# Substitutions in a nanobody against Peptidase M15

The target was Peptidase M15 from Bacteroidales: MKYFTLDELTRSRTATRLGIDNTPTTEATACLKLLVEHVLDPLRQAWGRPIAVTSGYRCPQLNKAVGGVPGSQHLLGQAADIVAGSPRDNARLYKLLQQLRLPVDQAIDEYGHQWLHVSYGPRNRRSYFSIDN

The starting nanobody, numbered sequentially rather than by an antibody scheme: EVQLLESGGGLVQPGGSLRLSCAASGFTFTYGKMSWVRQAPGKGPEWVSGIKMVDGITYYADSVKGRFTISRDNSKNTLYLQMNSLRAEDTAVYYCARTTEESDGDYKYYRGQGTLVTVSS

The two are predicted to dock like this:
Amino acid sequence: MKYFTLDELTRSRTATRLGIDNTPTTEATACLKLLVEHVLDPLRQAWGRPIAVTSGYRCPQLNKAVGGVPGSQHLLGQAADIVAGSPRDNARLYKLLQQLRLPVDQAIDEYGHQWLHVSYGPRNRRSYFSIDN
Amino acid sequence: EVQLLESGGGLVQPGGSLRLSCAASGFTFTYGKMSWVRQAPGKGPEWVSGIKMVDGITYYADSVKGRFTISRDNSKNTLYLQMNSLRAEDTAVYYCARTTEESDGDYKYYRGQGTLVTVSS
């Protein structure tokens, strides 16, 4: 893991505020390392500037607290929500991710470019879409 | 079955106000993300505003910040958009939309039939 740490992929202001222990399982930790290796580190290297993780692994209690569904890939350590900065920067990051053709399961541009959702997992759908942009 | 029904559109003069409503059913209203999206004649969809239903955090496109307010009433399963200081460029069909993550990371997107807002002298 070159540009991202396990700590930043498990850190949550909501978890801190609510006193939720968001320590990943051994299996989720392995999934997070694969997400970083195959998607996040290559993207960060090509982007050339810092990329922040706004949400990574979510334990079941945290996932419920943030309104996530029971089947969310965040529960498995397979997904992260990331930002490059402004909505314009996030839109450019999304375009770069597509151009690199990294092995994502899903890459989703949400809420007028407010963040980018990326996942890596067994389905490996290589699915890119933008929601209402 | 998810259903979203918009209302409150109409003809208004520049500088005027309208309040749009979206009656929602077929899902747990307090979960997921909801938004307003608009589509002007001959143009693609434009995201306007969104709200995270669990905590009520709101987001706005720069073009509408300070003029539009998204809100909801959980007891009525209704989403609102208060539109003030309307301009001609706000003329569009306005859609209530819902985004939710389903099982195994599948994202679902739902949009209503829309309500027409016309801003004209």

All structures and binding outcomes here are predictions, with no measurements behind them.

## 1. Asp106 to Val and Tyr107 to Val

In the computational screen, Asp106 to Val with Tyr107 to Val was predicted to weaken binding relative to the starting design, the first reference. In CDR3, Asp106 had formed salt bridges with target Arg123 and Arg125, while Tyr107 lay against target Ile108 and His117. Valines offer neither charge nor a ring, and no reliable complex emerged.

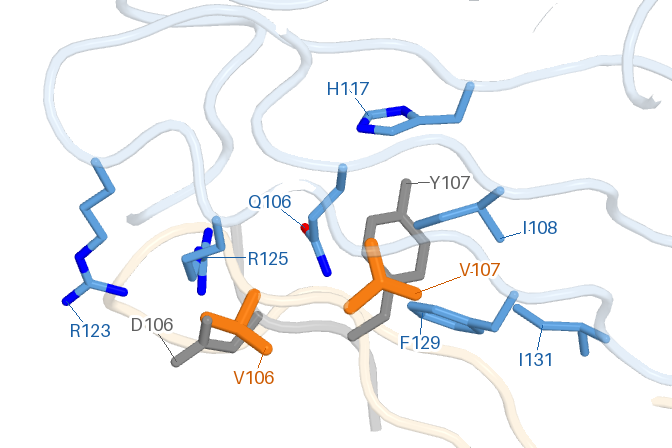
Asp106 to Val and Tyr107 to Val (old side chains gray, new orange), with target Ile108, His117, Arg123 and Arg125 (blue). Dashes in these pictures mark polar contacts in a single prediction; the text follows the consensus of the predictions, so the two can differ.

## 2. Ala97 to Tyr and Glu101 to Met

If Ala97 to Tyr and Glu101 to Met were made, binding would probably be compromised. In CDR3, Ala97 had grazed target Asp132, while Glu101 hydrogen-bonded to target Ser72 and the Gln73 backbone. The mutant could not be placed confidently; added bulk, lost hydrogen bonds or both may explain this.

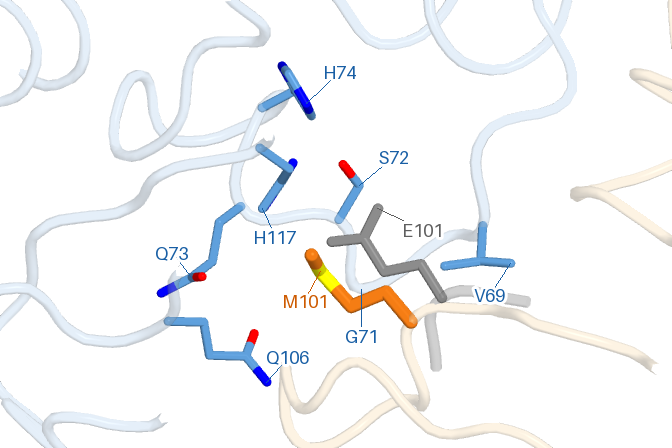
Glu101 to Met, with target Val69, Ser72 and Gln73.

## 3. Lys52 to Met and Met53 to Ser

Lys52 to Met and Met53 to Ser in the binder's CDR2 strengthened predicted binding. Met52 kept lysine's contact with target Trp115 without the charge. Ser53 hydrogen-bonded to the target's Val66 backbone, where methionine had made no steady contact.

Binder Tyr31, Gly32 and Ser35 also gained contacts with target Pro70, Gly67 and Tyr111, respectively. Either substitution could have supplied the benefit, and both entered the reference.

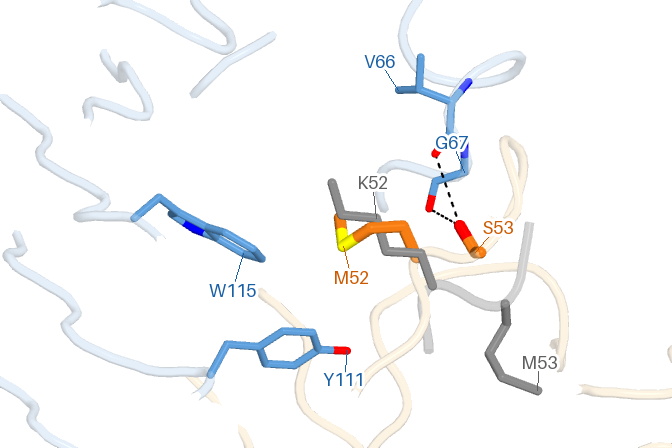
Lys52 to Met and Met53 to Ser, with target Val66 and Trp115.

## 4. Met34 to Val

Applied to the reference, Met34 to Val disfavored modelled binding. Both residues at this CDR1 position hydrogen-bonded to target Tyr111 through the backbone, so the direct contact did not explain the result. Elsewhere, binder Tyr107 stopped packing against target Glu110, suggesting an indirect effect.

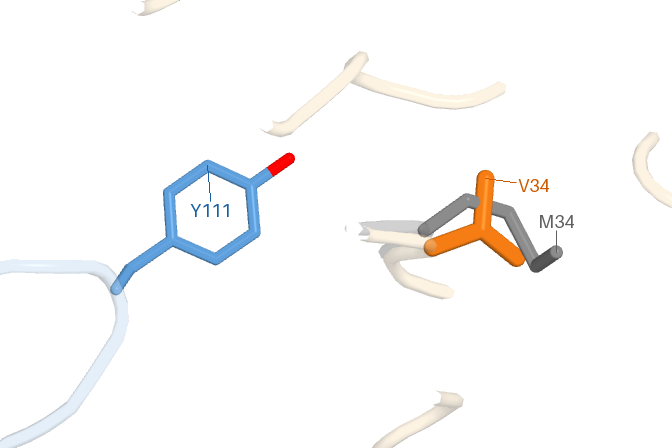
Met34 to Val, with target Tyr111.

## 5. Thr99 to Arg

With Thr99 changed to Arg, the binder was predicted to underperform the reference. This CDR3 threonine had hydrogen-bonded to target Glu110. Arginine made a salt bridge there and reached target Ile108 and Ile131, but binder Tyr107 lost its packing against Glu110. Crowding may have outweighed the new charge pair.

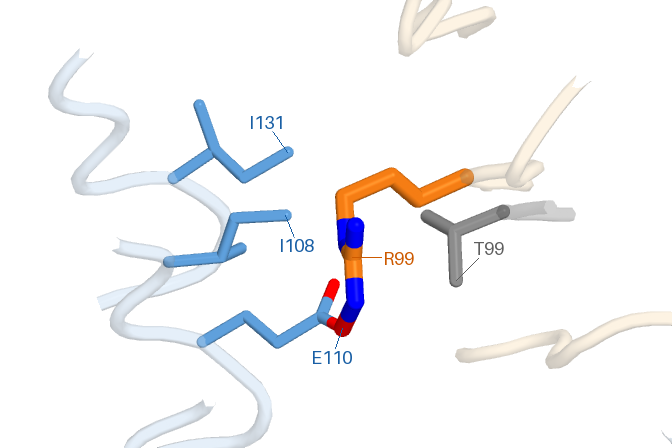
Thr99 to Arg, with target Ile108, Glu110 and Ile131.

## 6. Tyr109 to Asn

In the screen, Tyr109 to Asn was predicted to weaken binding greatly. The CDR3 tyrosine had rested against target Ile131 and Asp132 and hydrogen-bonded to the latter. Asparagine is polar but probably too short to do both jobs, and the model found no convincing bound arrangement.

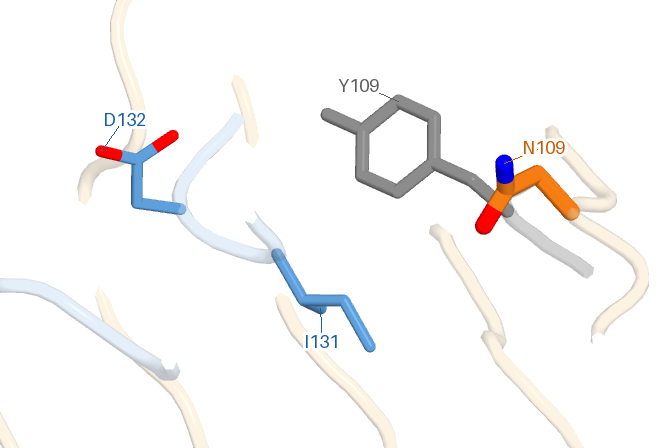
Tyr109 to Asn, with target Ile131 and Asp132.

## 7. Gly32 to Tyr and Ser103 to Tyr

Changing both Gly32 and Ser103 to Tyr would probably compromise binding severely. Gly32 in CDR1 had shared a backbone hydrogen bond with target Gly67, and Ser103 in CDR3 had only brushed target Gly71. No dependable complex emerged. Either ring might have lacked room, or CDR1 might have needed glycine's flexibility.

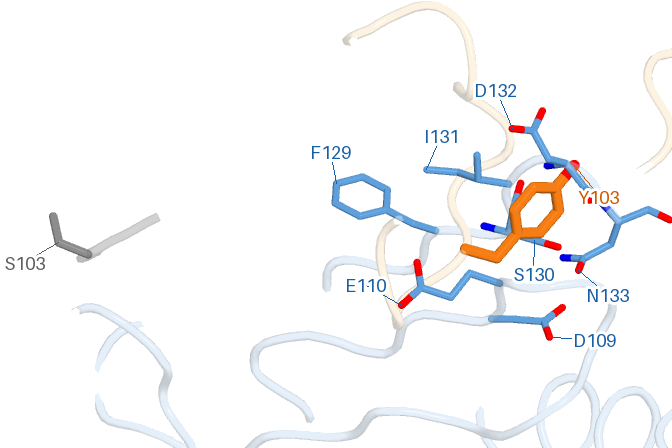
Ser103 to Tyr, overlaid on the reference's pose, with target Glu110, Phe129, Ile131 and Asp132.

## 8. Tyr31 to Glu

Tyr31 to Glu in the binder's CDR1 strengthened computed binding and was carried into the reference. Both side chains lay against target Pro70, so the contacts did not explain the gain. A longer-range attraction to target Lys64 was conceivable, although no salt bridge appeared.

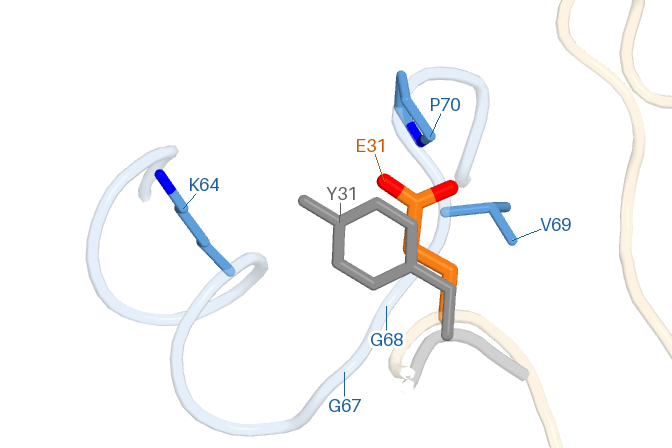
Tyr31 to Glu, with target Lys64 and Pro70.

## 9. Lys33 to Val

Applied to the reference, Lys33 to Val strongly disfavored predicted binding. This CDR1 lysine had paired its charge with target Glu110 while lying against target Tyr111 and Trp115. Valine has neither the charge nor the reach, which probably explains why the mutant could not be docked reliably.

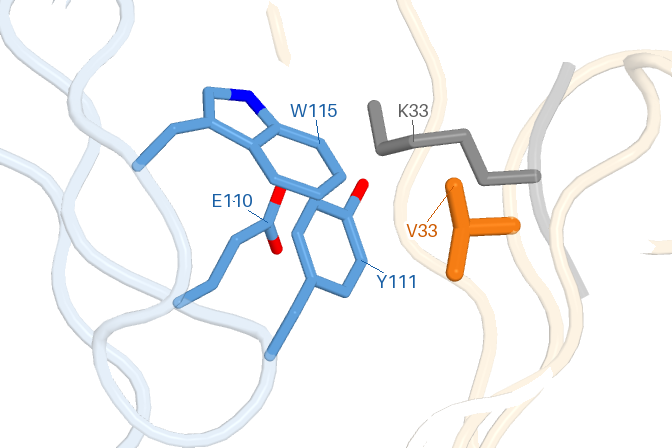
Lys33 to Val, with target Glu110, Tyr111 and Trp115.

## 10. Glu31 to Met

With Glu31 changed to Met, the binder fell behind the reference in predicted binding. Glutamate had packed against target Pro70, whereas methionine only skimmed the target loop from Gly67 to Pro70. Since glutamate also beat tyrosine, charge seemed more useful here than hydrophobic surface.

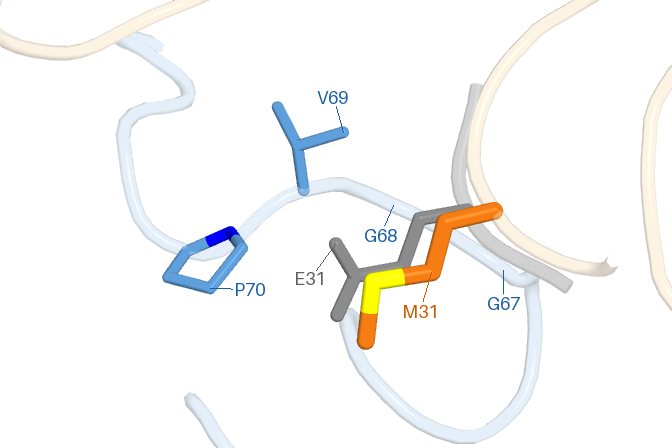
Glu31 to Met, with target Gly67 through Pro70.

## 11. Tyr107 to Asn

The screen predicted much weaker binding for Tyr107 to Asn. The tyrosine had contacted target Ile108 and Phe129 and hydrogen-bonded to target Glu110. The mutant had no trustworthy placement, plausibly because a small amide could not cover that hydrophobic patch.

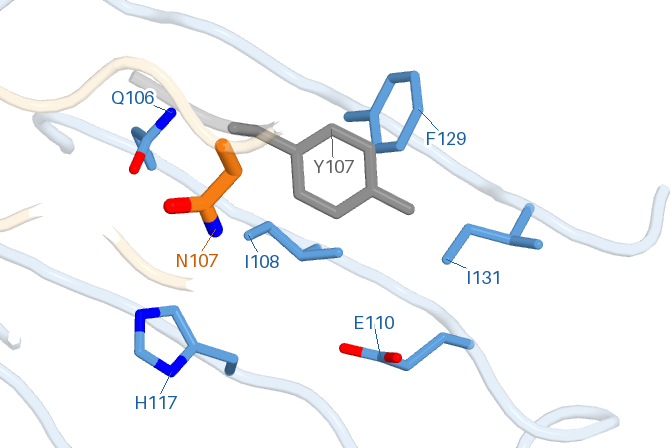
Tyr107 to Asn, with target Ile108, Glu110 and Phe129.

## 12. Thr99 to Ser

If Thr99 to Ser were made, binding would probably be greatly improved. Serine kept the hydrogen bond to target Glu110, and the changes lay elsewhere. In the binder's framework, Pro45 gained contact with target Asp132, while Trp47 traded packing against target Gln114 and Asp132 for packing and a backbone hydrogen bond with Asn133. Binder Asp104 lost a backbone hydrogen bond to target Arg123.

Removing one methyl group may have let the interface settle differently, consistent with bulky arginine faring poorly here. This mutant became the reference.

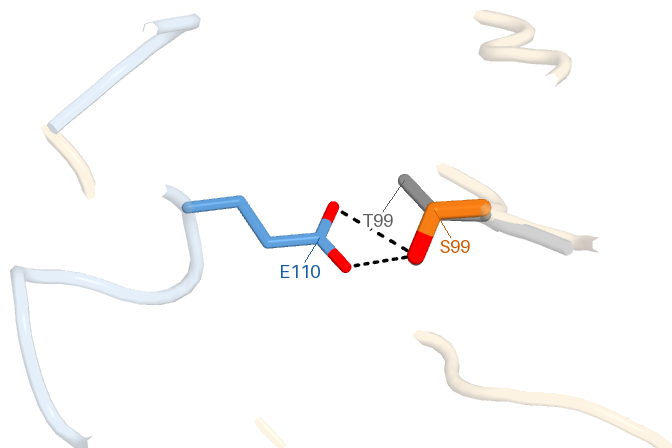
Thr99 to Ser, with target Glu110.

## 13. Tyr109 to Pro

Tyr109 to Pro in the binder sharply weakened modelled binding. It removed the side chain that had engaged target Ile131 and Asp132, and no credible complex remained. Proline's restricted backbone may also have distorted CDR3.

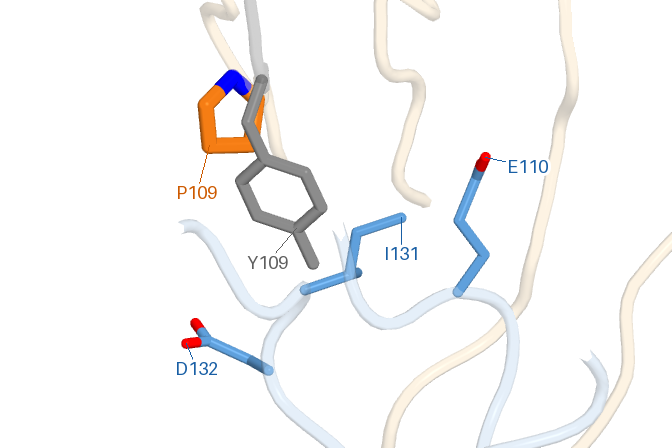
Tyr109 to Pro, with target Ile131 and Asp132.

## 14. Thr100 to Trp

Applied to the reference, Thr100 to Trp heavily disfavored computed binding. Both residues at this CDR3 position only grazed target Val69. Binder Gly105 gained a hydrogen bond to target Arg125, but binder Met52 lost target Tyr111 and Trp115, and binder Trp47 lost its backbone bond to target Asn133. The bulk apparently disturbed the interface without adding packing of its own.

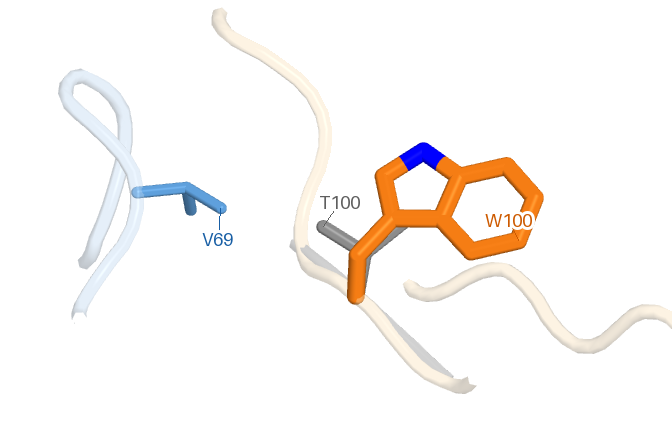
Thr100 to Trp, with target Val69.

## 15. Tyr107 to Leu

With Tyr107 changed to Leu, the binder was predicted to fall far short of the reference. Leucine still touched target Ile108, Phe129 and Ile131, but the hydrogen bonds to target Gln106 and Glu110 disappeared. Despite some new contacts elsewhere, binder Trp47 lost target Asn133, and binder Asp104 lost its salt bridge to target Arg123. Hydrophobic packing alone seemed insufficient.

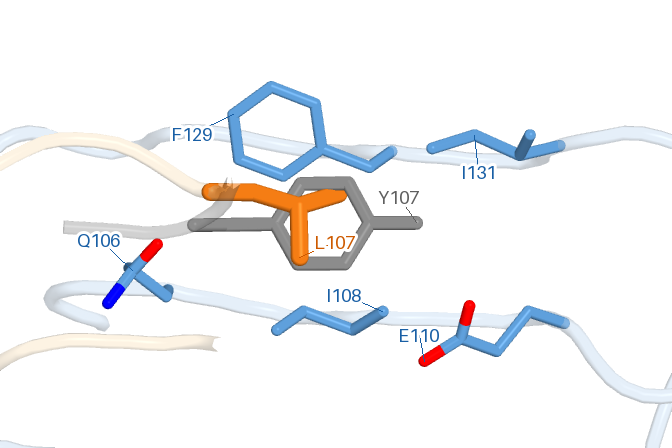
Tyr107 to Leu, with target Gln106, Ile108, Glu110, Phe129 and Ile131.

## 16. Tyr109 to Ile

In the screen, Tyr109 to Ile was predicted to weaken binding substantially. Isoleucine retained target Ile131 but lost both packing and the hydrogen bond with target Asp132, and several other contacts shifted. Alongside asparagine and proline, this suggested a need for tyrosine's combination of ring and hydroxyl.

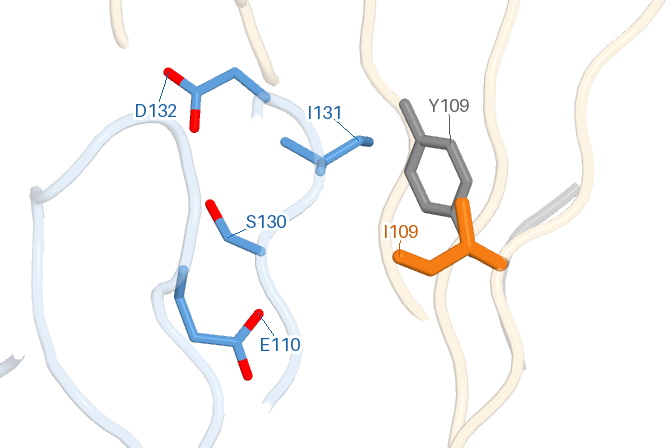
Tyr109 to Ile, with target Ile131 and Asp132.

## 17. Glu101 to Thr

Changing Glu101 to Thr would probably compromise binding badly. Glutamate had hydrogen-bonded to target Ser72, whereas threonine merely brushed target Val69, presumably lacking the reach. Binder Trp47 regained target Gln114 but lost Asn133, and binder Glu31 lost target Pro70.

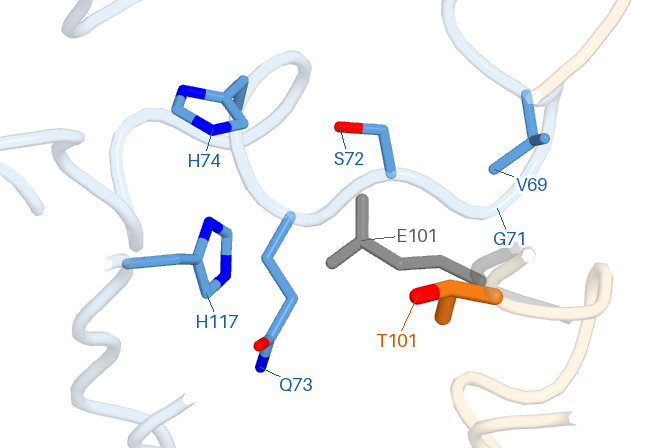
Glu101 to Thr, with target Val69 and Ser72.

## The resulting design and the target's preferences

Mutant 12 was the best overall, with far better predicted binding than the start. It carried Tyr31 to Glu, Lys52 to Met, Met53 to Ser and Thr99 to Ser.

Final sequence: EVQLLESGGGLVQPGGSLRLSCAASGFTFTEGKMSWVRQAPGKGPEWVSGIMSVDGITYYADSVKGRFTISRDNSKNTLYLQMNSLRAEDTAVYYCARSTEESDGDYKYYRGQGTLVTVSS

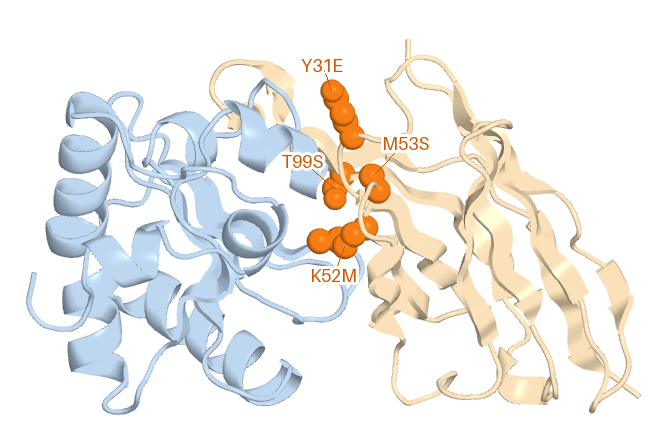
The final complex, with the target pale blue, the binder pale orange and the substituted side chains as orange spheres.

The predictions favored side chains that combined packing with a polar bond. Binder Lys33 joined target Glu110 to the aromatic patch of Tyr111 and Trp115. Binder Tyr107 and Tyr109 covered the target's hydrophobic surface around Ile131 while bonding to its Glu110 and Asp132, respectively.

Acidic binder residues were also favored: Glu31 beside target Pro70, and Glu101 reaching target Ser72. Binder Asp104 and Asp106 engaged target Arg123 and Arg125, and framework Trp47 held target Tyr111 and Asn133, although none of these three was varied alone. Binder Met52 and Ser53 were supported only as a pair.

The predictions thus favored keeping those anchors, with a small hydroxyl side chain at binder position 99. They argued against bulk at 99 or 100, valine at 34, and shorter side chains at 33, 101, 107 or 109.